# Fitting a helical minibinder to a Verrucomicrobiota nucleotidyltransferase domain

A surface that mixes greasy side chains with acids and exposed backbone poses a chemical problem: a binder must cover the nonpolar parts without stranding polar groups away from water. The target here, a nucleotidyltransferase domain-containing protein from Verrucomicrobiota, presented such a surface to a 67-residue minibinder. None of these binders was made or assayed, and all structures and binding effects are predictions.

Target sequence: MWDWLFQFIDPLERAGIPYALVGSVASSIYGEPRATNDLDVVIQIGANDAPRLLAAFPEKTFYVPPLDTIQTEAGRAHGAHLNVIALEGMTKADLYPLPADQRTWFERRRSIEVAGRKVWVAAPEAIILHKLLFHRESGGEKHLRDVRAMLATLGAELDRPWLDRELVRLGLALPLK

Starting binder: MAKKKKKKTKEELKEEFKEFLREARGEKDPDIQRLASMLLQALKMGDPEGFEKLMKEFKERRRKRRK

A model of the two together, with the target as the first chain:
Amino acid sequence: MWDWLFQFIDPLERAGIPYALVGSVASSIYGEPRATNDLDVVIQIGANDAPRLLAAFPEKTFYVPPLDTIQTEAGRAHGAHLNVIALEGMTKADLYPLPADQRTWFERRRSIEVAGRKVWVAAPEAIILHKLLFHRESGGEKHLRDVRAMLATLGAELDRPWLDRELVRLGLALPLK
Amino acid sequence: MAKKKKKKTKEELKEEFKEFLREARGEKDPDIQRLASMLLQALKMGDPEGFEKLMKEFKERRRKRRK
Repeated sequence: MWDWLFQFIDPLERAGIPYALVGSVASSIYGEPRATNDLDVVIQIGANDAPRLLAAFPEKTFYVPPLDTIQTEAGRAHGAHLNVIALEGMTKADLYPLPADQRTWFERRRSIEVAGRKVWVAAPEAIILHKLLFHRESGGEKHLRDVRAMLATLGAELDRPWLDRELVRLGLALPLK
Repeated sequence: MAKKKKKKTKEELKEEFKEFLREARGEKDPDIQRLASMLLQALKMGDPEGFEKLMKEFKERRRKRRK
């Protein structure tokens, strides 16, 4: 399970690209563990970092989008997305260049030990916000299920004042039980 | 009565997908990323018919662009 995760994390760390795990892996860490084969990662890059990202994932072992695509996505204000595919295991990482308006969410990332190694994971409040945004766009019940599990598991450990302010600002609401 | 066709194995689809990825590296169209994700999903789900339909679309788009 965890070996495939490091297949994508190690290149990012060697390249010095700041990152935070989000999505199903992150919600599994904070909520109810479940099997997942997809990795979602927020990465802090600008368009000028595109050669560094491309070089981090050698084409012999990975598919990475071409340089121009990376530059374009890294320059977008929001909705930026890049996929990286490991050829041997046919695993995919979805990389999301950090939107400027989510910098404060990214700054709350935590260093968490996973399988004896430290990795950066988005703060649980940021994961909840990400999943609520994905749900608003896609309508998937899976995101709400993950949020409910995180709320149940973390309880009072959540920074509710911060989360509630962001929920109001974004016009979002926590799912009812 | 439809005539039965031999379906490609998962290993055959994996090799075809690797070839697609090598070719896709030269493509700048953002739709190529989405196509790559859809092909990977079809491969993981064991859907050779869906996979081949997507590959046909890719080859046709590439043929038009290279003219």

On the binder's first helix, K14, F17, K18 and L21 lay against a nonpolar patch formed by target Y63, I85 and M90. Binder R25 and, in the following loop, K28 formed salt bridges with target E59 and D68, respectively. From the second helix, Q33 and S37 hydrogen-bonded to target N83, while L40, L43 and K44 gathered around target M90.

Each step made replacements in the best binder so far, called the parent, and was judged against it.

## Step 1: E27I

E27I left predicted binding unchanged. Glutamate and isoleucine alike only grazed target P66 from the binder's loop, so the added nonpolar surface had little to cover. Binder L43 lost its contact with target M90 at no evident cost. The starting design remained the parent.

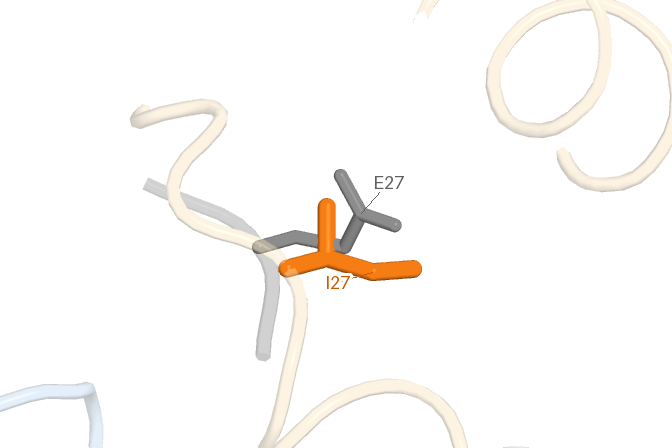
Binder replacement E27I, with no target residue near enough to draw; close-ups show old side chains in gray, new ones in orange and target residues in blue. Each close-up shows one of several predicted models, with close polar atoms joined by dashes; only those that persist from model to model count as bonds in the text.

## Step 2: Q33K/L40F/K44R

Q33K/L40F/K44R was predicted to bind far more weakly, with no reliable placement on the target. Binder Q33 had hydrogen-bonded to the backbone of target H81 and N83, L40 had rested on target I85, M90 and K92, and K44 had bonded to the M90 backbone. Lysine cannot accept a hydrogen bond as glutamine can, and phenylalanine needs more room than leucine, but no single cause could be separated out.

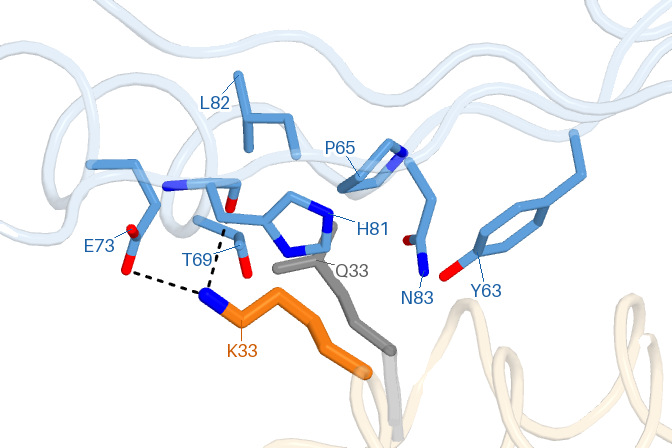
Q33K with nearby target residues, including P65, H81, L82 and N83.

## Step 3: K14M/R25L/K28Y

K14M/R25L/K28Y was expected to hurt greatly, and the modelled complex became uncertain. The replacements removed three positive charges, including the binder's partners for target E59 and D68. Leucine also could not reproduce the hydrogen bond from R25 to the target F62 backbone. Losing these polar links together may have been the cause.

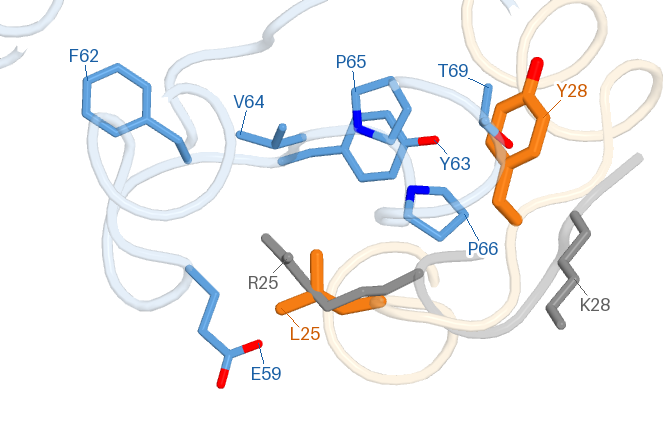
R25L and K28Y laid onto the parent's pose, near target E59, F62, Y63 and P66.

## Step 4: K56N

With K56N, predicted binding was essentially the same. Neither residue at this position on the binder's third helix made a lasting target contact. Binder Q33 lost its backbone hydrogen bond to target N83, and L43 its contact with target M90, neither with an obvious link to the replacement. The parent was kept.

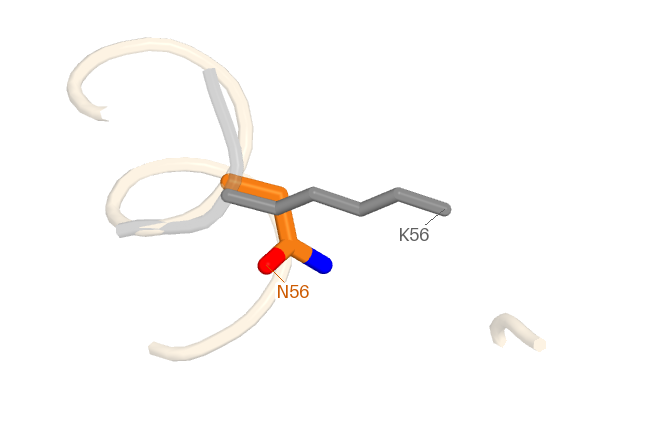
K56N, with no target residue close enough to be drawn.

## Step 5: F17S/L21A/R25S

F17S/L21A/R25S was predicted to destabilize the complex severely, leaving no trustworthy binding mode. Binder F17 had covered target I85 and M90, L21 had covered Y63 and I85, and R25 had reached E59 and F62. Shortening all three probably stripped too much from one face of the first helix, although their individual shares were unresolved.

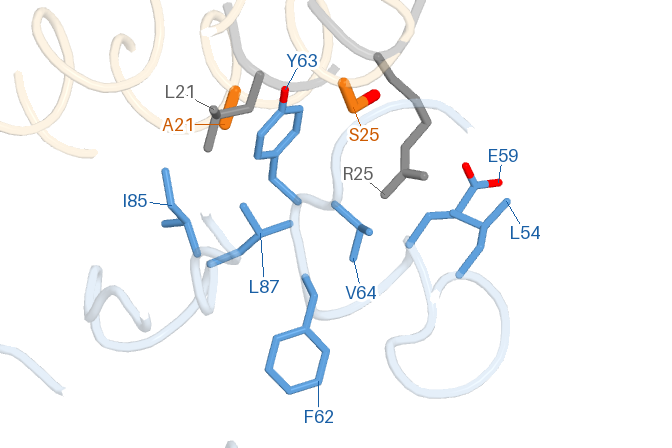
R25S and L21A laid onto the parent's pose, near target E59, F62, Y63 and I85.

## Step 6: K14I

K14I made no appreciable difference to predicted binding and was not kept. The binder's lysine had leaned on target M90, whereas the shorter, branched isoleucine only brushed it. Binder L43 again lost its M90 contact, suggesting that both contacts were peripheral.

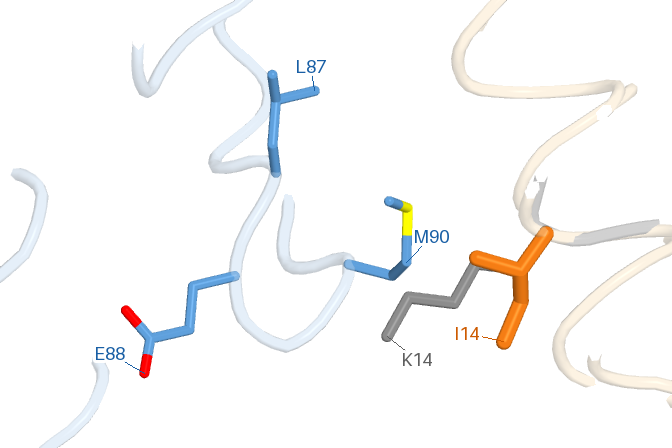
K14I beside target L87, E88 and M90.

## Step 7: E27D

E27D was expected neither to help nor to hurt. The shorter acid still hardly reached target P66, consistent with a binder position at the margin of the interface. The parent stayed the same.

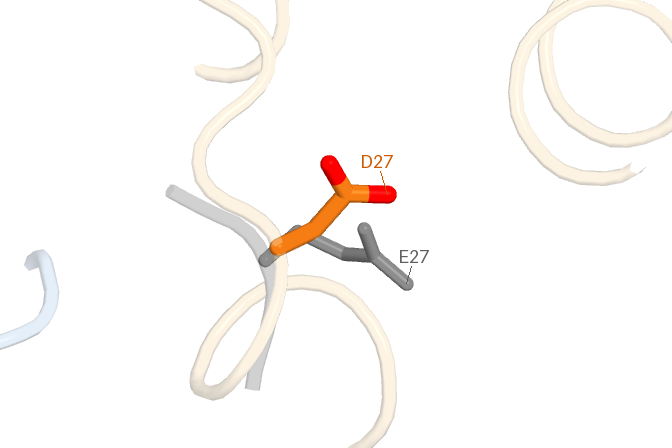
E27D, with no target residue within drawing distance.

## Step 8: F17L

Predicted binding held level with F17L. Leucine kept the contact with target M90 but gave up I85, and binder R25 lost its bond to the target F62 backbone. Elsewhere, binder K18 gained a salt bridge to target E88, L21 reached M90, and A24 met Y63. These gains may have offset the smaller side chain, but F17 was retained.

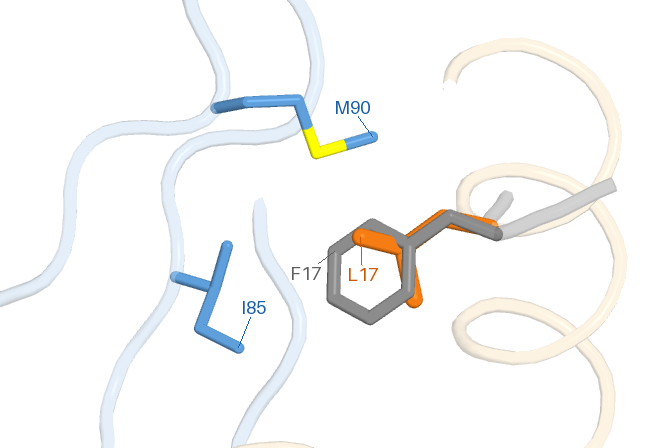
F17L against target I85 and M90.

## Step 9: K14R/E27A/Q33M

K14R/E27A/Q33M was predicted to diminish binding and was set aside. Binder R14 still lay on target M90, and A27 stayed marginal to P66. Binder M33 touched target P65, T69, L82 and N83 and kept its main-chain bond to N83, but lacked glutamine's side-chain bonds to the target backbone. That loss was the likeliest cause, though this step did not isolate it.

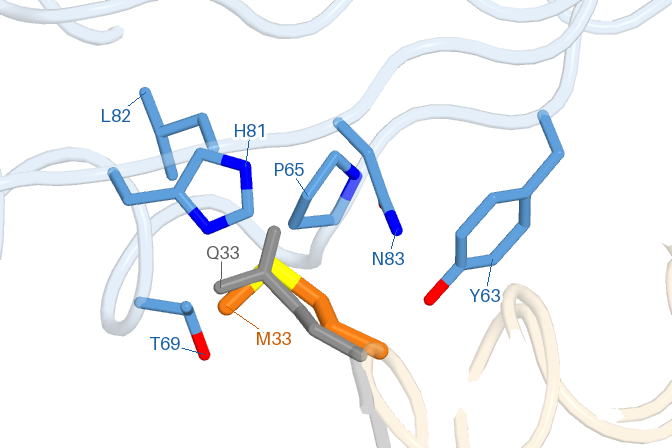
Q33M among target P65, T69, H81, L82 and N83.

## Step 10: E27I/K28N/A36V

E27I/K28N/A36V was predicted to bind more tightly and became the parent. Binder N28 exchanged the salt bridge for packing against target D68 and a hydrogen bond to T69. On the second helix, A36 had scarcely touched target I85, while the larger valine rested on Y63. Binder I27 only skimmed target P66 and T69.

Binder Q33 gained a hydrogen bond to target Y63 and lost the one to H81, while L21 lost contact with I85. E27I alone had been neutral, which pointed toward the other two replacements or the combination, without crediting any one of them.

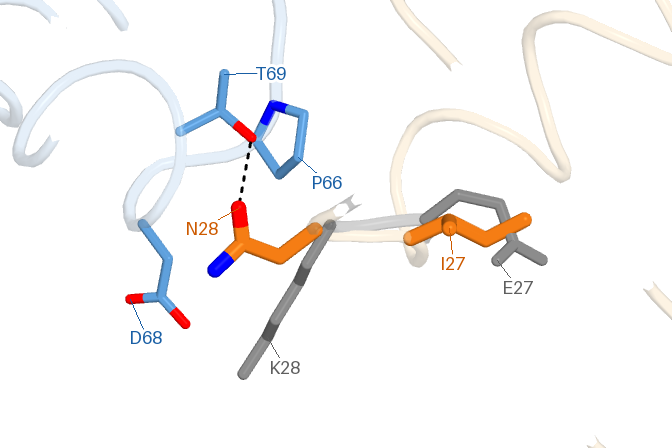
K28N and E27I near target P66, D68 and T69.

## Step 11: L21F

L21F sharply reduced predicted binding, and the binder could no longer be placed with confidence. In the parent, L21 lay against target Y63. Phenylalanine is also nonpolar, so the likely difficulty was fitting a large, rigid ring into that space.

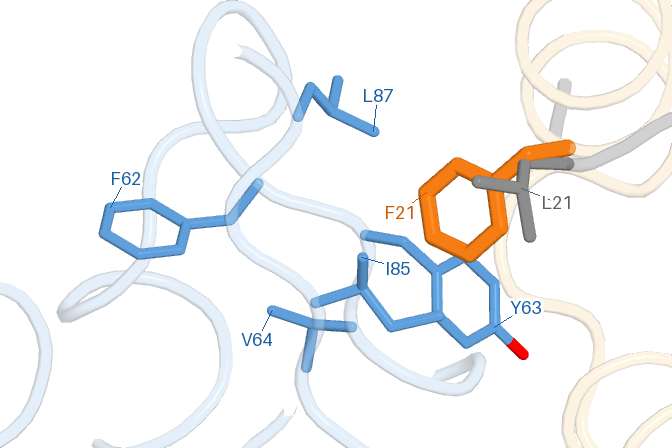
L21F laid onto the parent's pose, near target F62, Y63, I85 and L87.

## Step 12: L21P

A large loss of binding was also predicted for L21P, again without a dependable model of the complex. Proline lacks the backbone NH that a helix uses for hydrogen bonding. Beyond removing leucine from target Y63, it probably distorted the helix carrying binder F17 and R25.

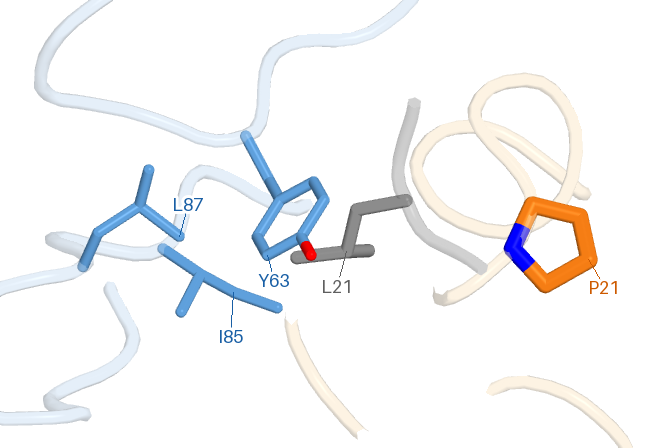
L21P near target Y63, I85 and L87.

## Step 13: L21S

L21S left predicted binding about where it was and was not carried forward. Serine still touched target Y63, and binder F17 gained contact with L87. Binder R25 moved its hydrogen bonds from the backbone of target E59 and F62 to that of L54 and F57, while Q33 lost its bond to Y63. Position 21 apparently tolerated a smaller, polar residue far better than an aromatic ring or proline.

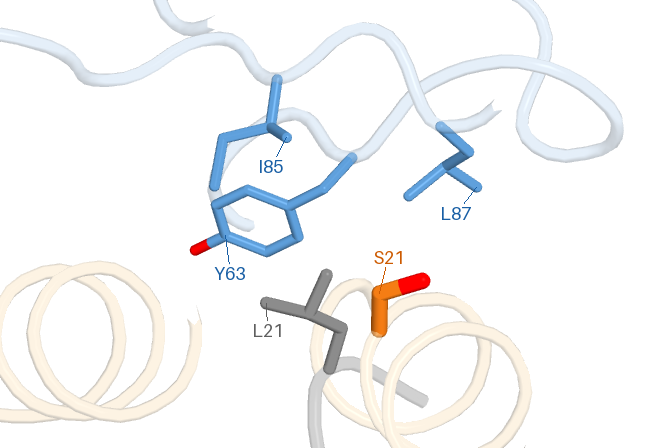
L21S with target Y63, I85 and L87.

## Step 14: K18H/L21F/R25K

K18H/L21F/R25K was expected to hurt badly, and its position on the target was unresolved. Binder K18 had lain on target M90, L21 on Y63, and R25 had bonded to the backbone of E59 and F62. Because L21F alone had caused a large predicted loss, this step revealed little about the other two replacements.

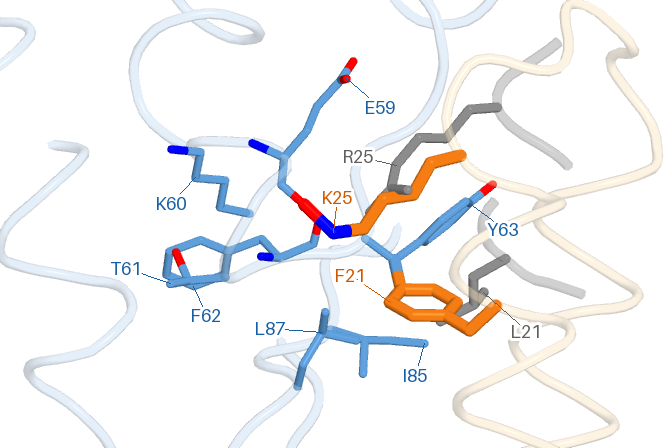
R25K and L21F near target E59, F62, Y63 and I85.

## Step 15: N28S

N28S improved predicted binding, and this variant became the parent. Asparagine had rested against target D68 and hydrogen-bonded to T69, whereas serine bonded directly to D68. A short hydroxyl side chain plausibly suited this acid because it could donate a hydrogen bond with little flexibility to lose. Binder S37 also gained a bond to target K92.

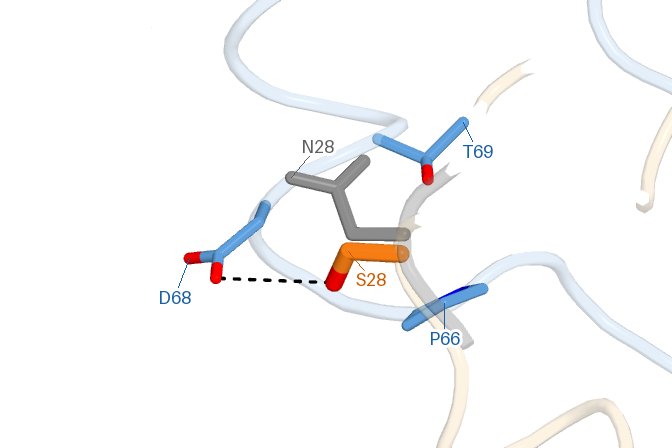
N28S beside target P66, D68 and T69.

## Step 16: Q33M

Q33M on its own was predicted to bind more weakly, so glutamine stayed. Methionine kept the contacts with target P65 and T69 and the main-chain bond to N83, and added contacts with E73 and L82, but lost the hydrogen bond to Y63. Binder V36 reached target I85, while K14, S37 and K44 lost bonds to target E88, K92 and M90, respectively. As step 9 had hinted, extra packing seemed a poor substitute for the amide's hydrogen bonding.

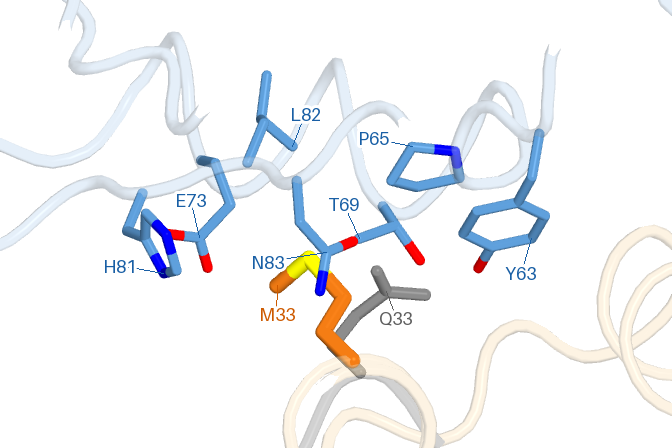
Q33M surrounded by target Y63, P65, T69, E73, L82 and N83.

## Step 17: L40H

L40H was predicted to boost binding and was adopted. Leucine had packed against target I85, M90 and K92. Histidine kept the K92 contact and hydrogen-bonded to the M90 backbone, probably suiting this strand because its ring offers both a flat surface and polar nitrogens.

Binder K44 gained a salt bridge to target D38, L21 regained I85, and V36 met N83. Binder K14 lost its contacts with target E88 and M90, and S37 its bond to K92, so the predicted gain may have reflected this wider adjustment too.

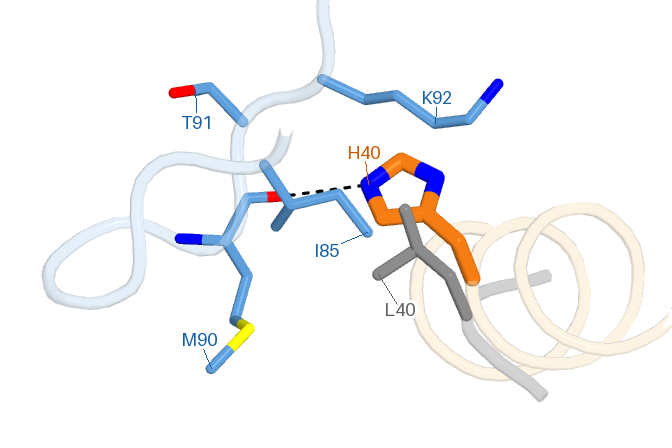
L40H beside target I85, M90, T91 and K92.

## The resulting binder

The best design carried E27I/K28S/A36V/L40H. It was predicted to bind far more tightly than the starting binder, with a confidently modelled interface.

Final binder: MAKKKKKKTKEELKEEFKEFLREARGISDPDIQRLVSMLHQALKMGDPEGFEKLMKEFKERRRKRRK

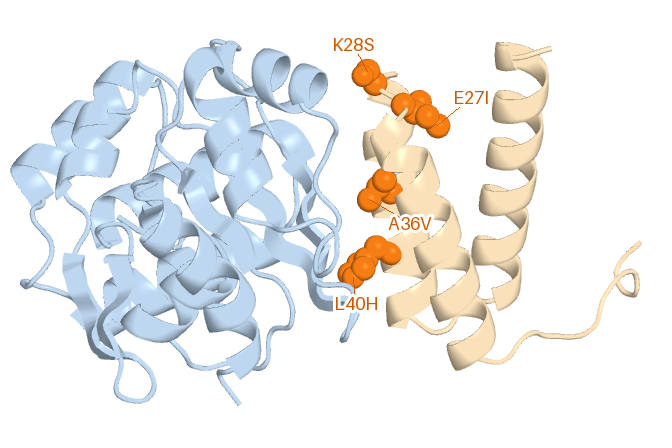
The final complex, with the target in pale blue, the binder in pale orange and side chains that differ from the start as orange spheres.

## What the predictions favored at this site

The predictions favored moderate nonpolar cover over target Y63, I85 and M90, supplied mainly by binder F17, L21, A24, V36 and L43. Leucine at 17 and serine at 21 were each tolerated, although neither was expected to help.

Around that patch, they favored well-placed hydrogen bonds: serine at binder position 28 for target D68, glutamine at 33 for Y63 and N83, and histidine at 40 for the M90 backbone. Binder R25 bonded to the backbone of target E59 and F62, S37 to N83, and K44 paired with D38. These three seemed worth retaining, though none was replaced alone. Single replacements at binder positions 14, 27 and 56 made little predicted difference.

The changes to avoid, on these predictions, were phenylalanine or proline at 21, methionine at 33, and shortening 17, 21 and 25 together.